# Substitutions in a minibinder against a TetR family regulator

The target is a TetR family transcriptional regulator from the Terrabacteria group.

Target sequence: MAEPLTKEEILDAAEQVFRRFGLEKTSVVDVARLLNVSHGTLYRHYASKAELREAVAGRWLKSVSVPLSKIINEELSPVDKVKKWLNALITVKKTKAAEDPELFAVYSALAEDSVEIIKSHIHDLITQLEKIIEEGMKHKDVNTDNPHSLAAAIFYATARFHHPALSKEWSSPDIDKEFQLVWGLIQSGLKN

Starting binder sequence: MSVLDRLEEVARRRNDPVAFAIVSFLRAEGDEDSDDLEEIADALDDGDDDRALEVAEREMIRGM

Structure prediction before any mutation:
Amino acid sequence: MAEPLTKEEILDAAEQVFRRFGLEKTSVVDVARLLNVSHGTLYRHYASKAELREAVAGRWLKSVSVPLSKIINEELSPVDKVKKWLNALITVKKTKAAEDPELFAVYSALAEDSVEIIKSHIHDLITQLEKIIEEGMKHKDVNTDNPHSLAAAIFYATARFHHPALSKEWSSPDIDKEFQLVWGLIQSGLKN
Amino acid sequence: MSVLDRLEEVARRRNDPVAFAIVSFLRAEGDEDSDDLEEIADALDDGDDDRALEVAEREMIRGM
Repeated sequence: MAEPLTKEEILDAAEQVFRRFGLEKTSVVDVARLLNVSHGTLYRHYASKAELREAVAGRWLKSVSVPLSKIINEELSPVDKVKKWLNALITVKKTKAAEDPELFAVYSALAEDSVEIIKSHIHDLITQLEKIIEEGMKHKDVNTDNPHSLAAAIFYATARFHHPALSKEWSSPDIDKEFQLVWGLIQSGLKN
Repeated sequence: MSVLDRLEEVARRRNDPVAFAIVSFLRAEGDEDSDDLEEIADALDDGDDDRALEVAEREMIRGM
């Protein structure tokens, strides 16, 4: 008796097909063929190529956002949580880019195609920072009238270090020093 | 005055650090899509600064 096909198996197969054939040339047929299942079987899980691509992109984005969300509840000062959160985001992006550049490029292209999914992802990330900032306001470690705006400002001000479009700059010998300068400004802005 | 210069003026008038960060990123990337620039310019021409910033943010987060 064949085991039931899981969503994770489908998404893994889709990643392999996207990597091999590129996003433009990939079809649901190619994924079904790789899994050795019928088109009808795959169709019950994902009704279109677009739906499959969105699911693959969503899984990748959650692999970034879910581990970061756990920092919110750690036993650290709010300012240390912001720094750790930023470093964790930068590290996960650098690691993905260095360990598998071809797959990283596939996911960057998927994110470009899926504006609503990327908007939701960015909103989730900024909301995570906002929660840390709100904790800092309660503990009087962070002074702001608008925690959401401050979170967004921090997120966008550090984009050079975690935006895939600038990934070529991440190997610069000065990149860590440049981050520390930016962090110094952020830290000063958070404290009073 | 370029479209990004006009958008920077909006950020300055609003004293808006998010808008400054978006404009700074788009200048550094230097890879502006002409259709997006036209949409930003149209919004600015209409006096709709919120729409202009929304389009700029959409461009910044592309591929993020």

All structures and binding effects described here are computational predictions, not experimental measurements.

(1) Given R62Y, the model would expect binding that is greatly diminished relative to the starting binder, which serves as the baseline. Binder R62, in the C-terminal loop, lies against target E112, whereas the variant cannot be placed reliably on the target. Tyrosine removes a positive charge that plausibly suits this acidic neighbor.

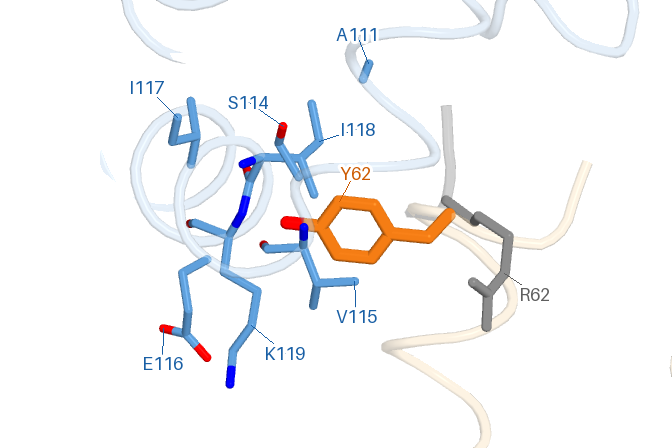
R62Y overlaid on the baseline pose near target V115, I118 and K119, with the old side chain gray, the new one orange and target residues blue. The close-ups each come from a single predicted structure, whose polar contacts are dashed; a bond that most other predictions lack is treated as absent in the text.

(2) Scoring F25N with G63W suggests much poorer binding. In the baseline, binder F25 on helix 2 rests against target A159, H163 and L166, while loop residue G63 grazes S108, A111, E112, H163 and P164. No dependable pose emerges. Losing the aromatic ring and crowding the loop could both contribute.

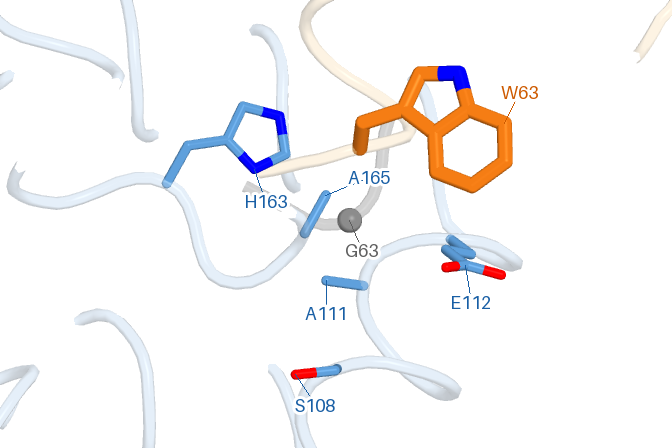
G63W overlaid on the baseline pose beside target A111, E112 and H163.

(3) In silico, A21V with D35P should sharply lower affinity. Binder A21 on helix 2 touches target Y156, while D35 on helix 3 makes no lasting contact. The variant's placement is uncertain. Valine may crowd the interface, or proline may disturb the binder's own helix.

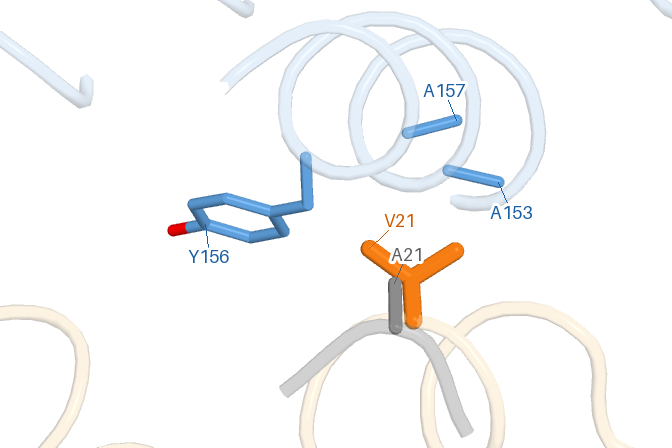
A21V with target A153, Y156 and A157.

(4) Given E29R with E57S, the model would expect diminished binding. Binder E29 on helix 2 only brushes target A165, but E57 on helix 4 lies against target Y156 and hydrogen bonds to it. Serine is probably too short to do the same, although the variant has no reliable pose and neither substitution is tested alone.

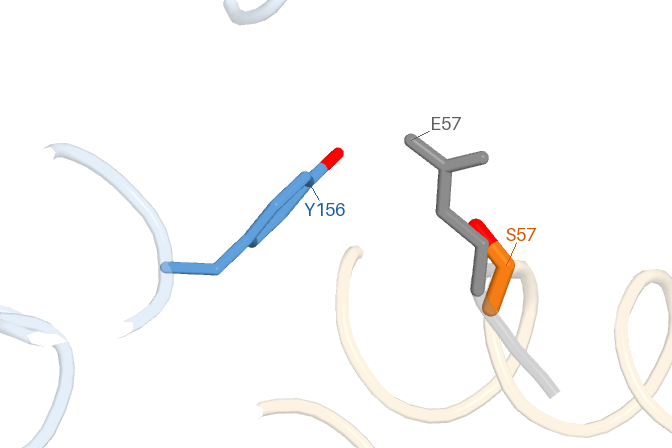
E57S with target Y156.

(5) Scoring F25Y with G63Q suggests far poorer binding, and no clear binding mode remains. Tyrosine keeps the ring of binder F25 but brings a hydroxyl toward target A159, H163 and L166. Glutamine adds a side chain where the binder's loop runs close to the target. Either could be responsible.

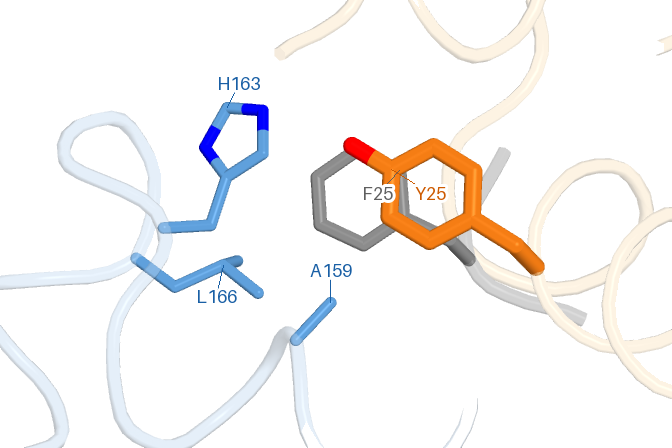
F25Y with target A159, H163 and L166.

(6) In silico, M60L with G63T should lower affinity substantially. Binder M60 on helix 4 contacts target Y156 and makes a backbone hydrogen bond to H163; the variant again lacks a trustworthy pose. Every G63 replacement so far accompanies a large predicted loss, hinting that the loop needs glycine's smallness or flexibility, but each has a second substitution.

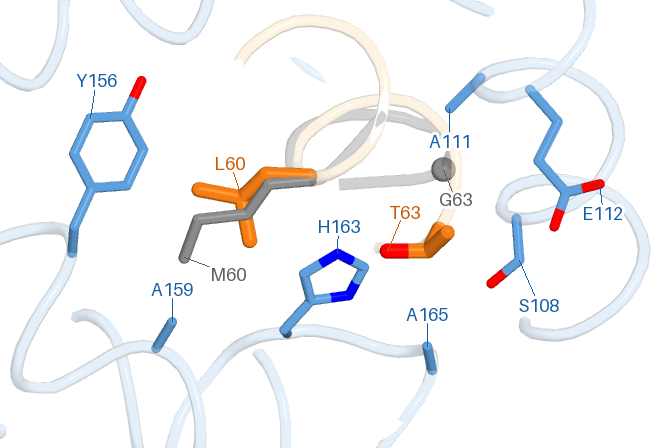
M60L and G63T overlaid on the baseline pose near target E112, Y156 and H163.

(7) Given V18M with R58I, the model would expect weaker binding. Binder V18 on helix 2 fits against target A152, A153 and Y156, while R58 on helix 4 hardly reaches target V115. Methionine may be too long for the site of V18, but the pose is uncertain and the two effects cannot be separated.

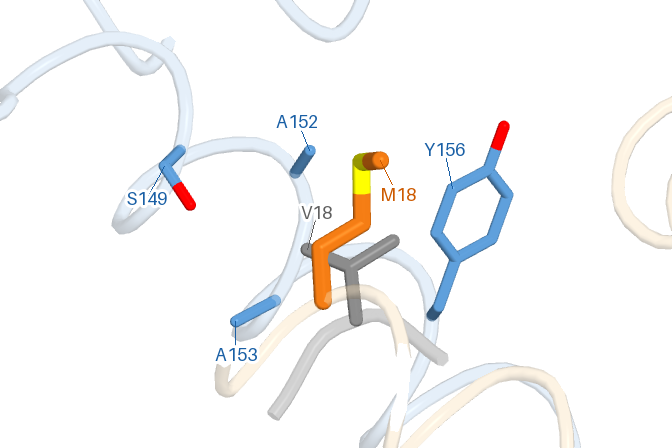
V18M with target S149, A152, A153 and Y156.

(8) Scoring R58E with M60V suggests better binding. Where arginine only skimmed target V115, binder E58 forms a salt bridge with target K119. Binder V60 retains both the contact with target Y156 and the backbone hydrogen bond to H163. Placing an acid instead of a base near lysine is a plausible explanation, although valine may also contribute. Both substitutions enter the baseline.

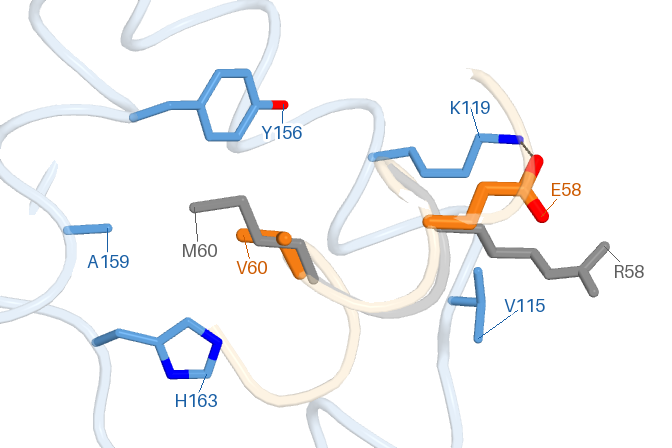
R58E and M60V with target V115, K119, Y156 and H163.

(9) In silico, A21V alone should lower affinity. Binder V21 touches target Y156 and A157, as alanine does in the current baseline. Binder P17 loses its contact with target A153, while E54 gains a salt bridge to target K119 and E58 settles against V115 and K119. The larger side chain may displace helix 2 enough to outweigh those gains. A21 is retained.

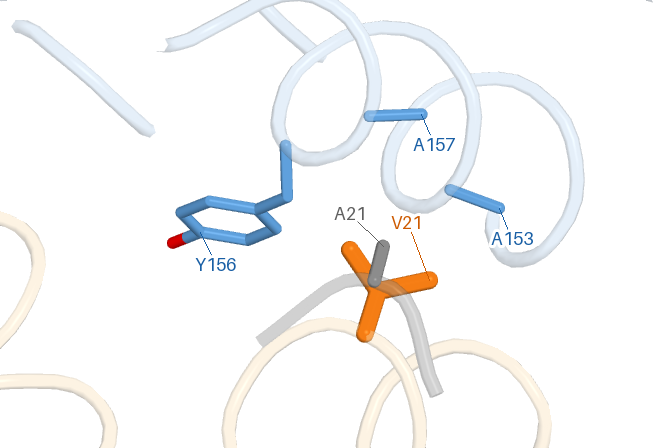
A21V with target A153, Y156 and A157.

(10) Given V18S with F25G, the model would expect greatly diminished binding. Baseline V18 meets target S149, A152, A153 and Y156, and binder F25 covers target A159, H163 and L166. The variant has no credible pose, probably because it strips nonpolar surface from two points on helix 2. Glycine may also loosen the helix.

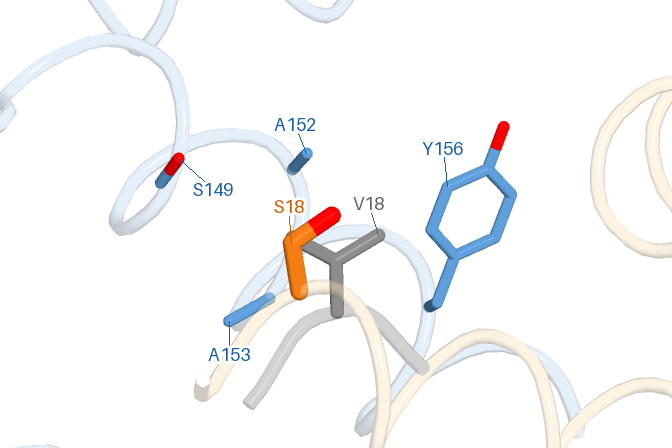
V18S with target S149, A152, A153 and Y156.

(11) Scoring V18I with M64F suggests much poorer binding. The binder's terminal M64 lies among target I118, I122, F155 and H163, with a backbone hydrogen bond to K93. Both replacements are hydrophobic but bulkier, and either might fit its site badly. With no reliable placement, the cause remains open.

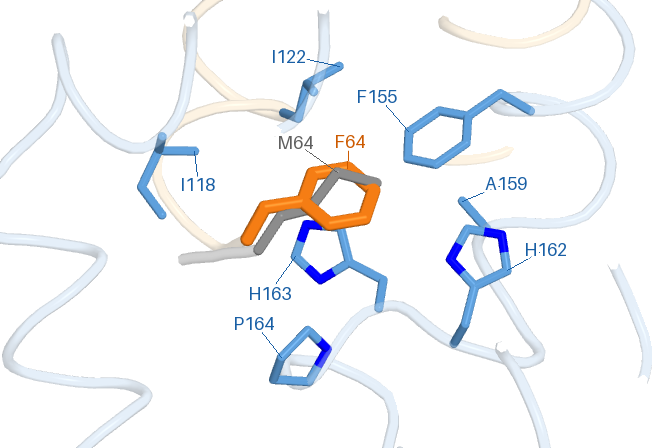
M64F with target I118, I122, F155 and H163.

(12) In silico, V18I alone should lower affinity considerably. Binder I18 meets the same target residues as valine (S149, A152, A153 and Y156), and E58 gains packing against target K119, so the contacts do not explain the loss. A tight size limit is one possibility. This substitution could by itself account for variant 11.

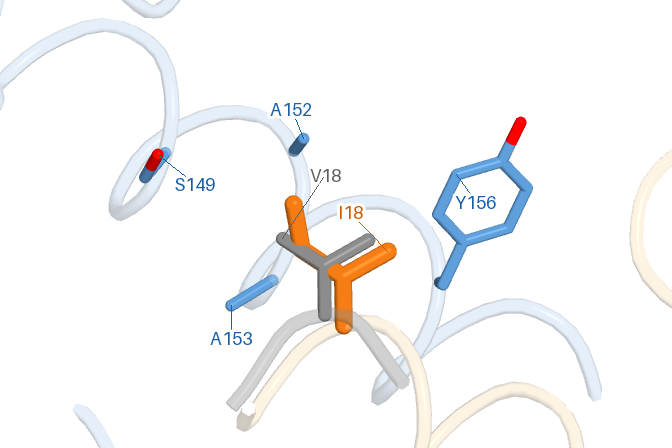
V18I with target S149, A152, A153 and Y156.

(13) Given F25N alone, the model would expect binding that is severely diminished. A small polar amide replaces the binder ring that covers target A159, H163 and L166, and no convincing pose is found. This patch appears to need a large nonpolar partner. The result also means that variant 2 need not reflect any harm from G63W.

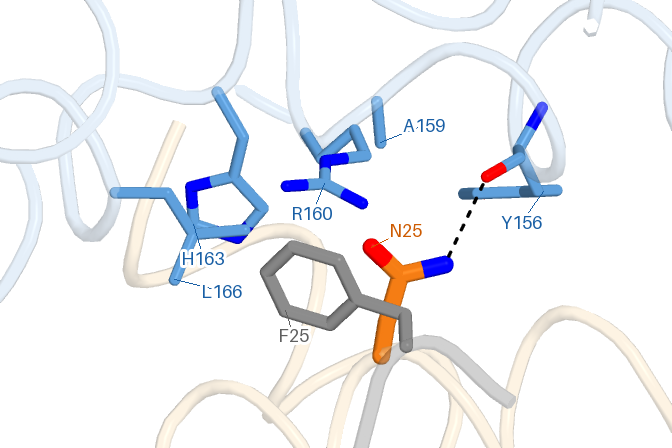
F25N with target A159, H163 and L166.

(14) Scoring E29Y suggests better binding. Binder E29 makes only glancing contact with target A165 and L166, whereas Y29 lies against R160 and L166. The ring probably extends the surface buried by F25, one helical turn away, since both leucine and the arginine side chain can pack against aromatics. Binder E54 also gains a salt bridge to target K119, while P17 and A21 lose contact with target A153 and A157, respectively. E29Y joins the baseline.

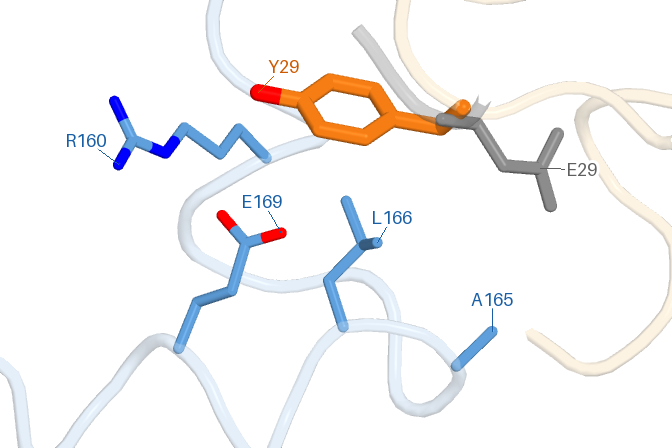
E29Y with target R160, A165, L166 and E169.

(15) In silico, R62E should lower affinity. Binder E62 keeps the backbone hydrogen bond that baseline R62 makes to target H163, but loses the contact with E112. Repulsion between the glutamates is plausible. Together with R62Y, this suggests a preference for a long, positive side chain here, and R62 stays.

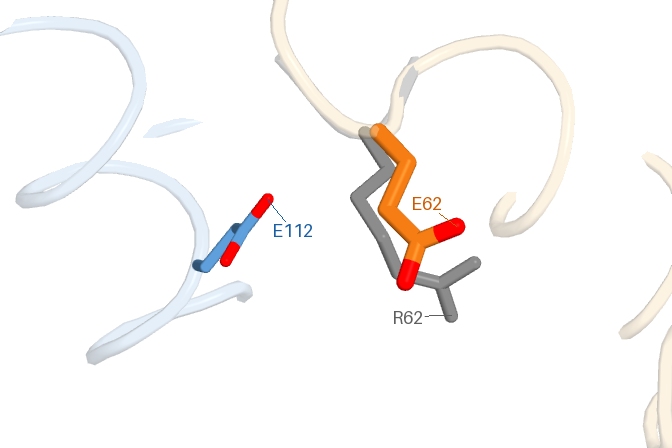
R62E with target E112.

(16) Given Y29M with M64F, the model would expect much weaker binding. Binder M29 loses target R160 and scarcely reaches L166. Binder F64 still meets target I122, F155 and H163 and adds H162, but the backbone hydrogen bond to K93 disappears. Also lost are the binder-to-target contacts of E54 with K119, I61 with Y156 and R62 with E112, although P17 and A21 regain theirs. The rigid ring may unseat the binder's C-terminal end, but its effect is not separable from the loss of Y29.

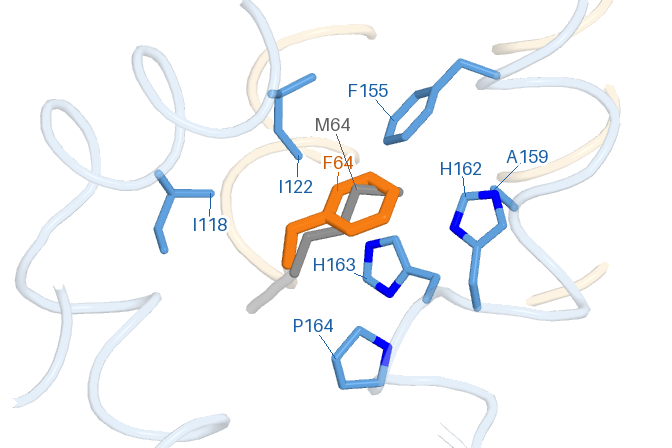
M64F with target I122, F155, H162 and H163.

(17) Scoring I22T suggests far poorer binding. Binder I22 on helix 2 sits against target Y156, which threonine only just reaches. The shorter, more polar side chain probably leaves the aromatic ring poorly covered, so the baseline is unchanged.

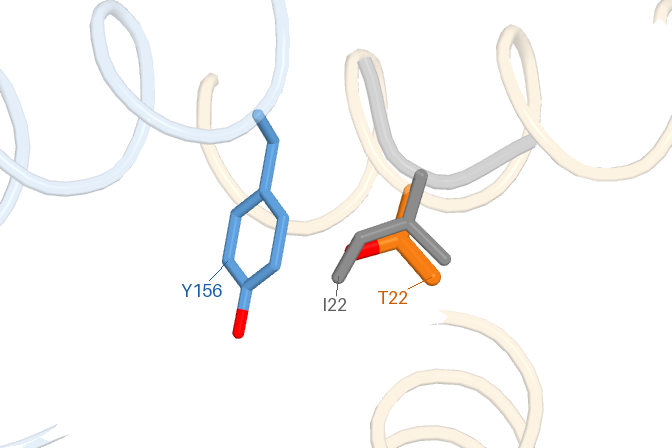
I22T with target Y156.

(18) In silico, I22L should raise affinity. Binder L22 contacts target Y156 just as isoleucine does, so the contacts alone do not explain the gain. Leucine keeps the nonpolar bulk that threonine lacks, and its different branching may suit the ring or the helix better. I22L is adopted.

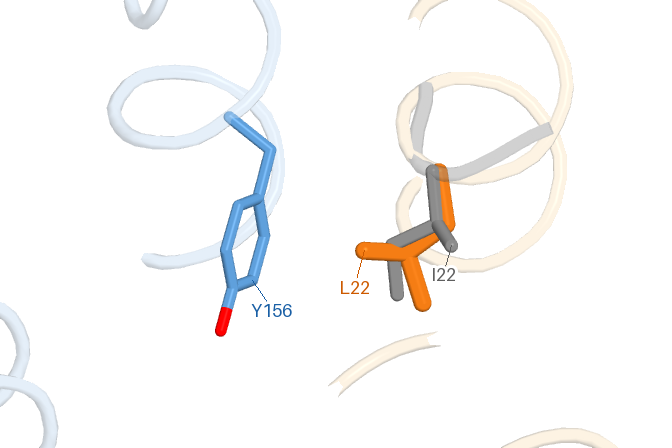
I22L with target Y156.

Variant 18 is the best design overall, combining I22L, E29Y, R58E and M60V. It is predicted to bind far better than the starting binder, and its interface is modelled with confidence.

Final binder sequence: MSVLDRLEEVARRRNDPVAFALVSFLRAYGDEDSDDLEEIADALDDGDDDRALEVAEEEVIRGM

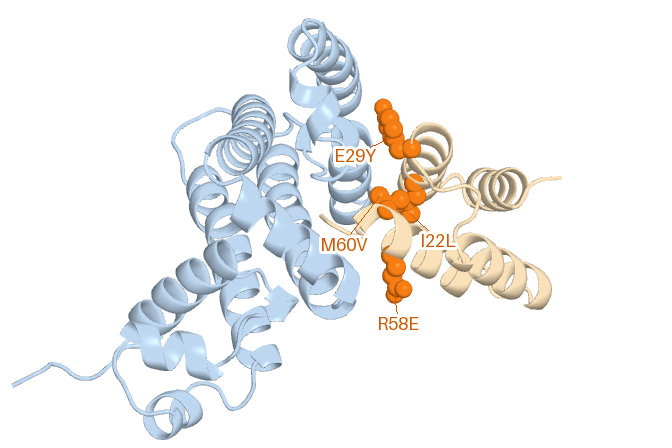
The final complex, with the target pale blue, the binder pale orange and side chains that differ from the start shown as orange spheres.

The predictions favor a binder that surrounds target Y156 with closely fitted side chains from helices 2 and 4. On helix 2, they favor compact V18 and A21 and a larger nonpolar residue at position 22, preferably leucine. Aromatic F25 and Y29 extend the interface across target A159, R160, H163 and L166.

On helix 4, the favored design hydrogen bonds to target Y156 through E57 and pairs the acids E54 and E58 with target K119. Binder V60 and I61 add nonpolar packing on Y156, with I61 also reaching I118, K119 and I122. In the terminal loop, it keeps R62 beside target E112, glycine at position 63 and flexible M64 against target I122 and F155. Support for binder positions 57, 58, 60, 63 and 64 comes from paired substitutions, and that for 54 and 61 from contacts alone.

The predictions argue against extra bulk at binder positions 18 and 21, small polar residues at 22 and 25, and replacing the positive charge at 62. Even one added methylene group, as in V18I, can carry a large predicted cost while leaving that residue's contact partners unchanged.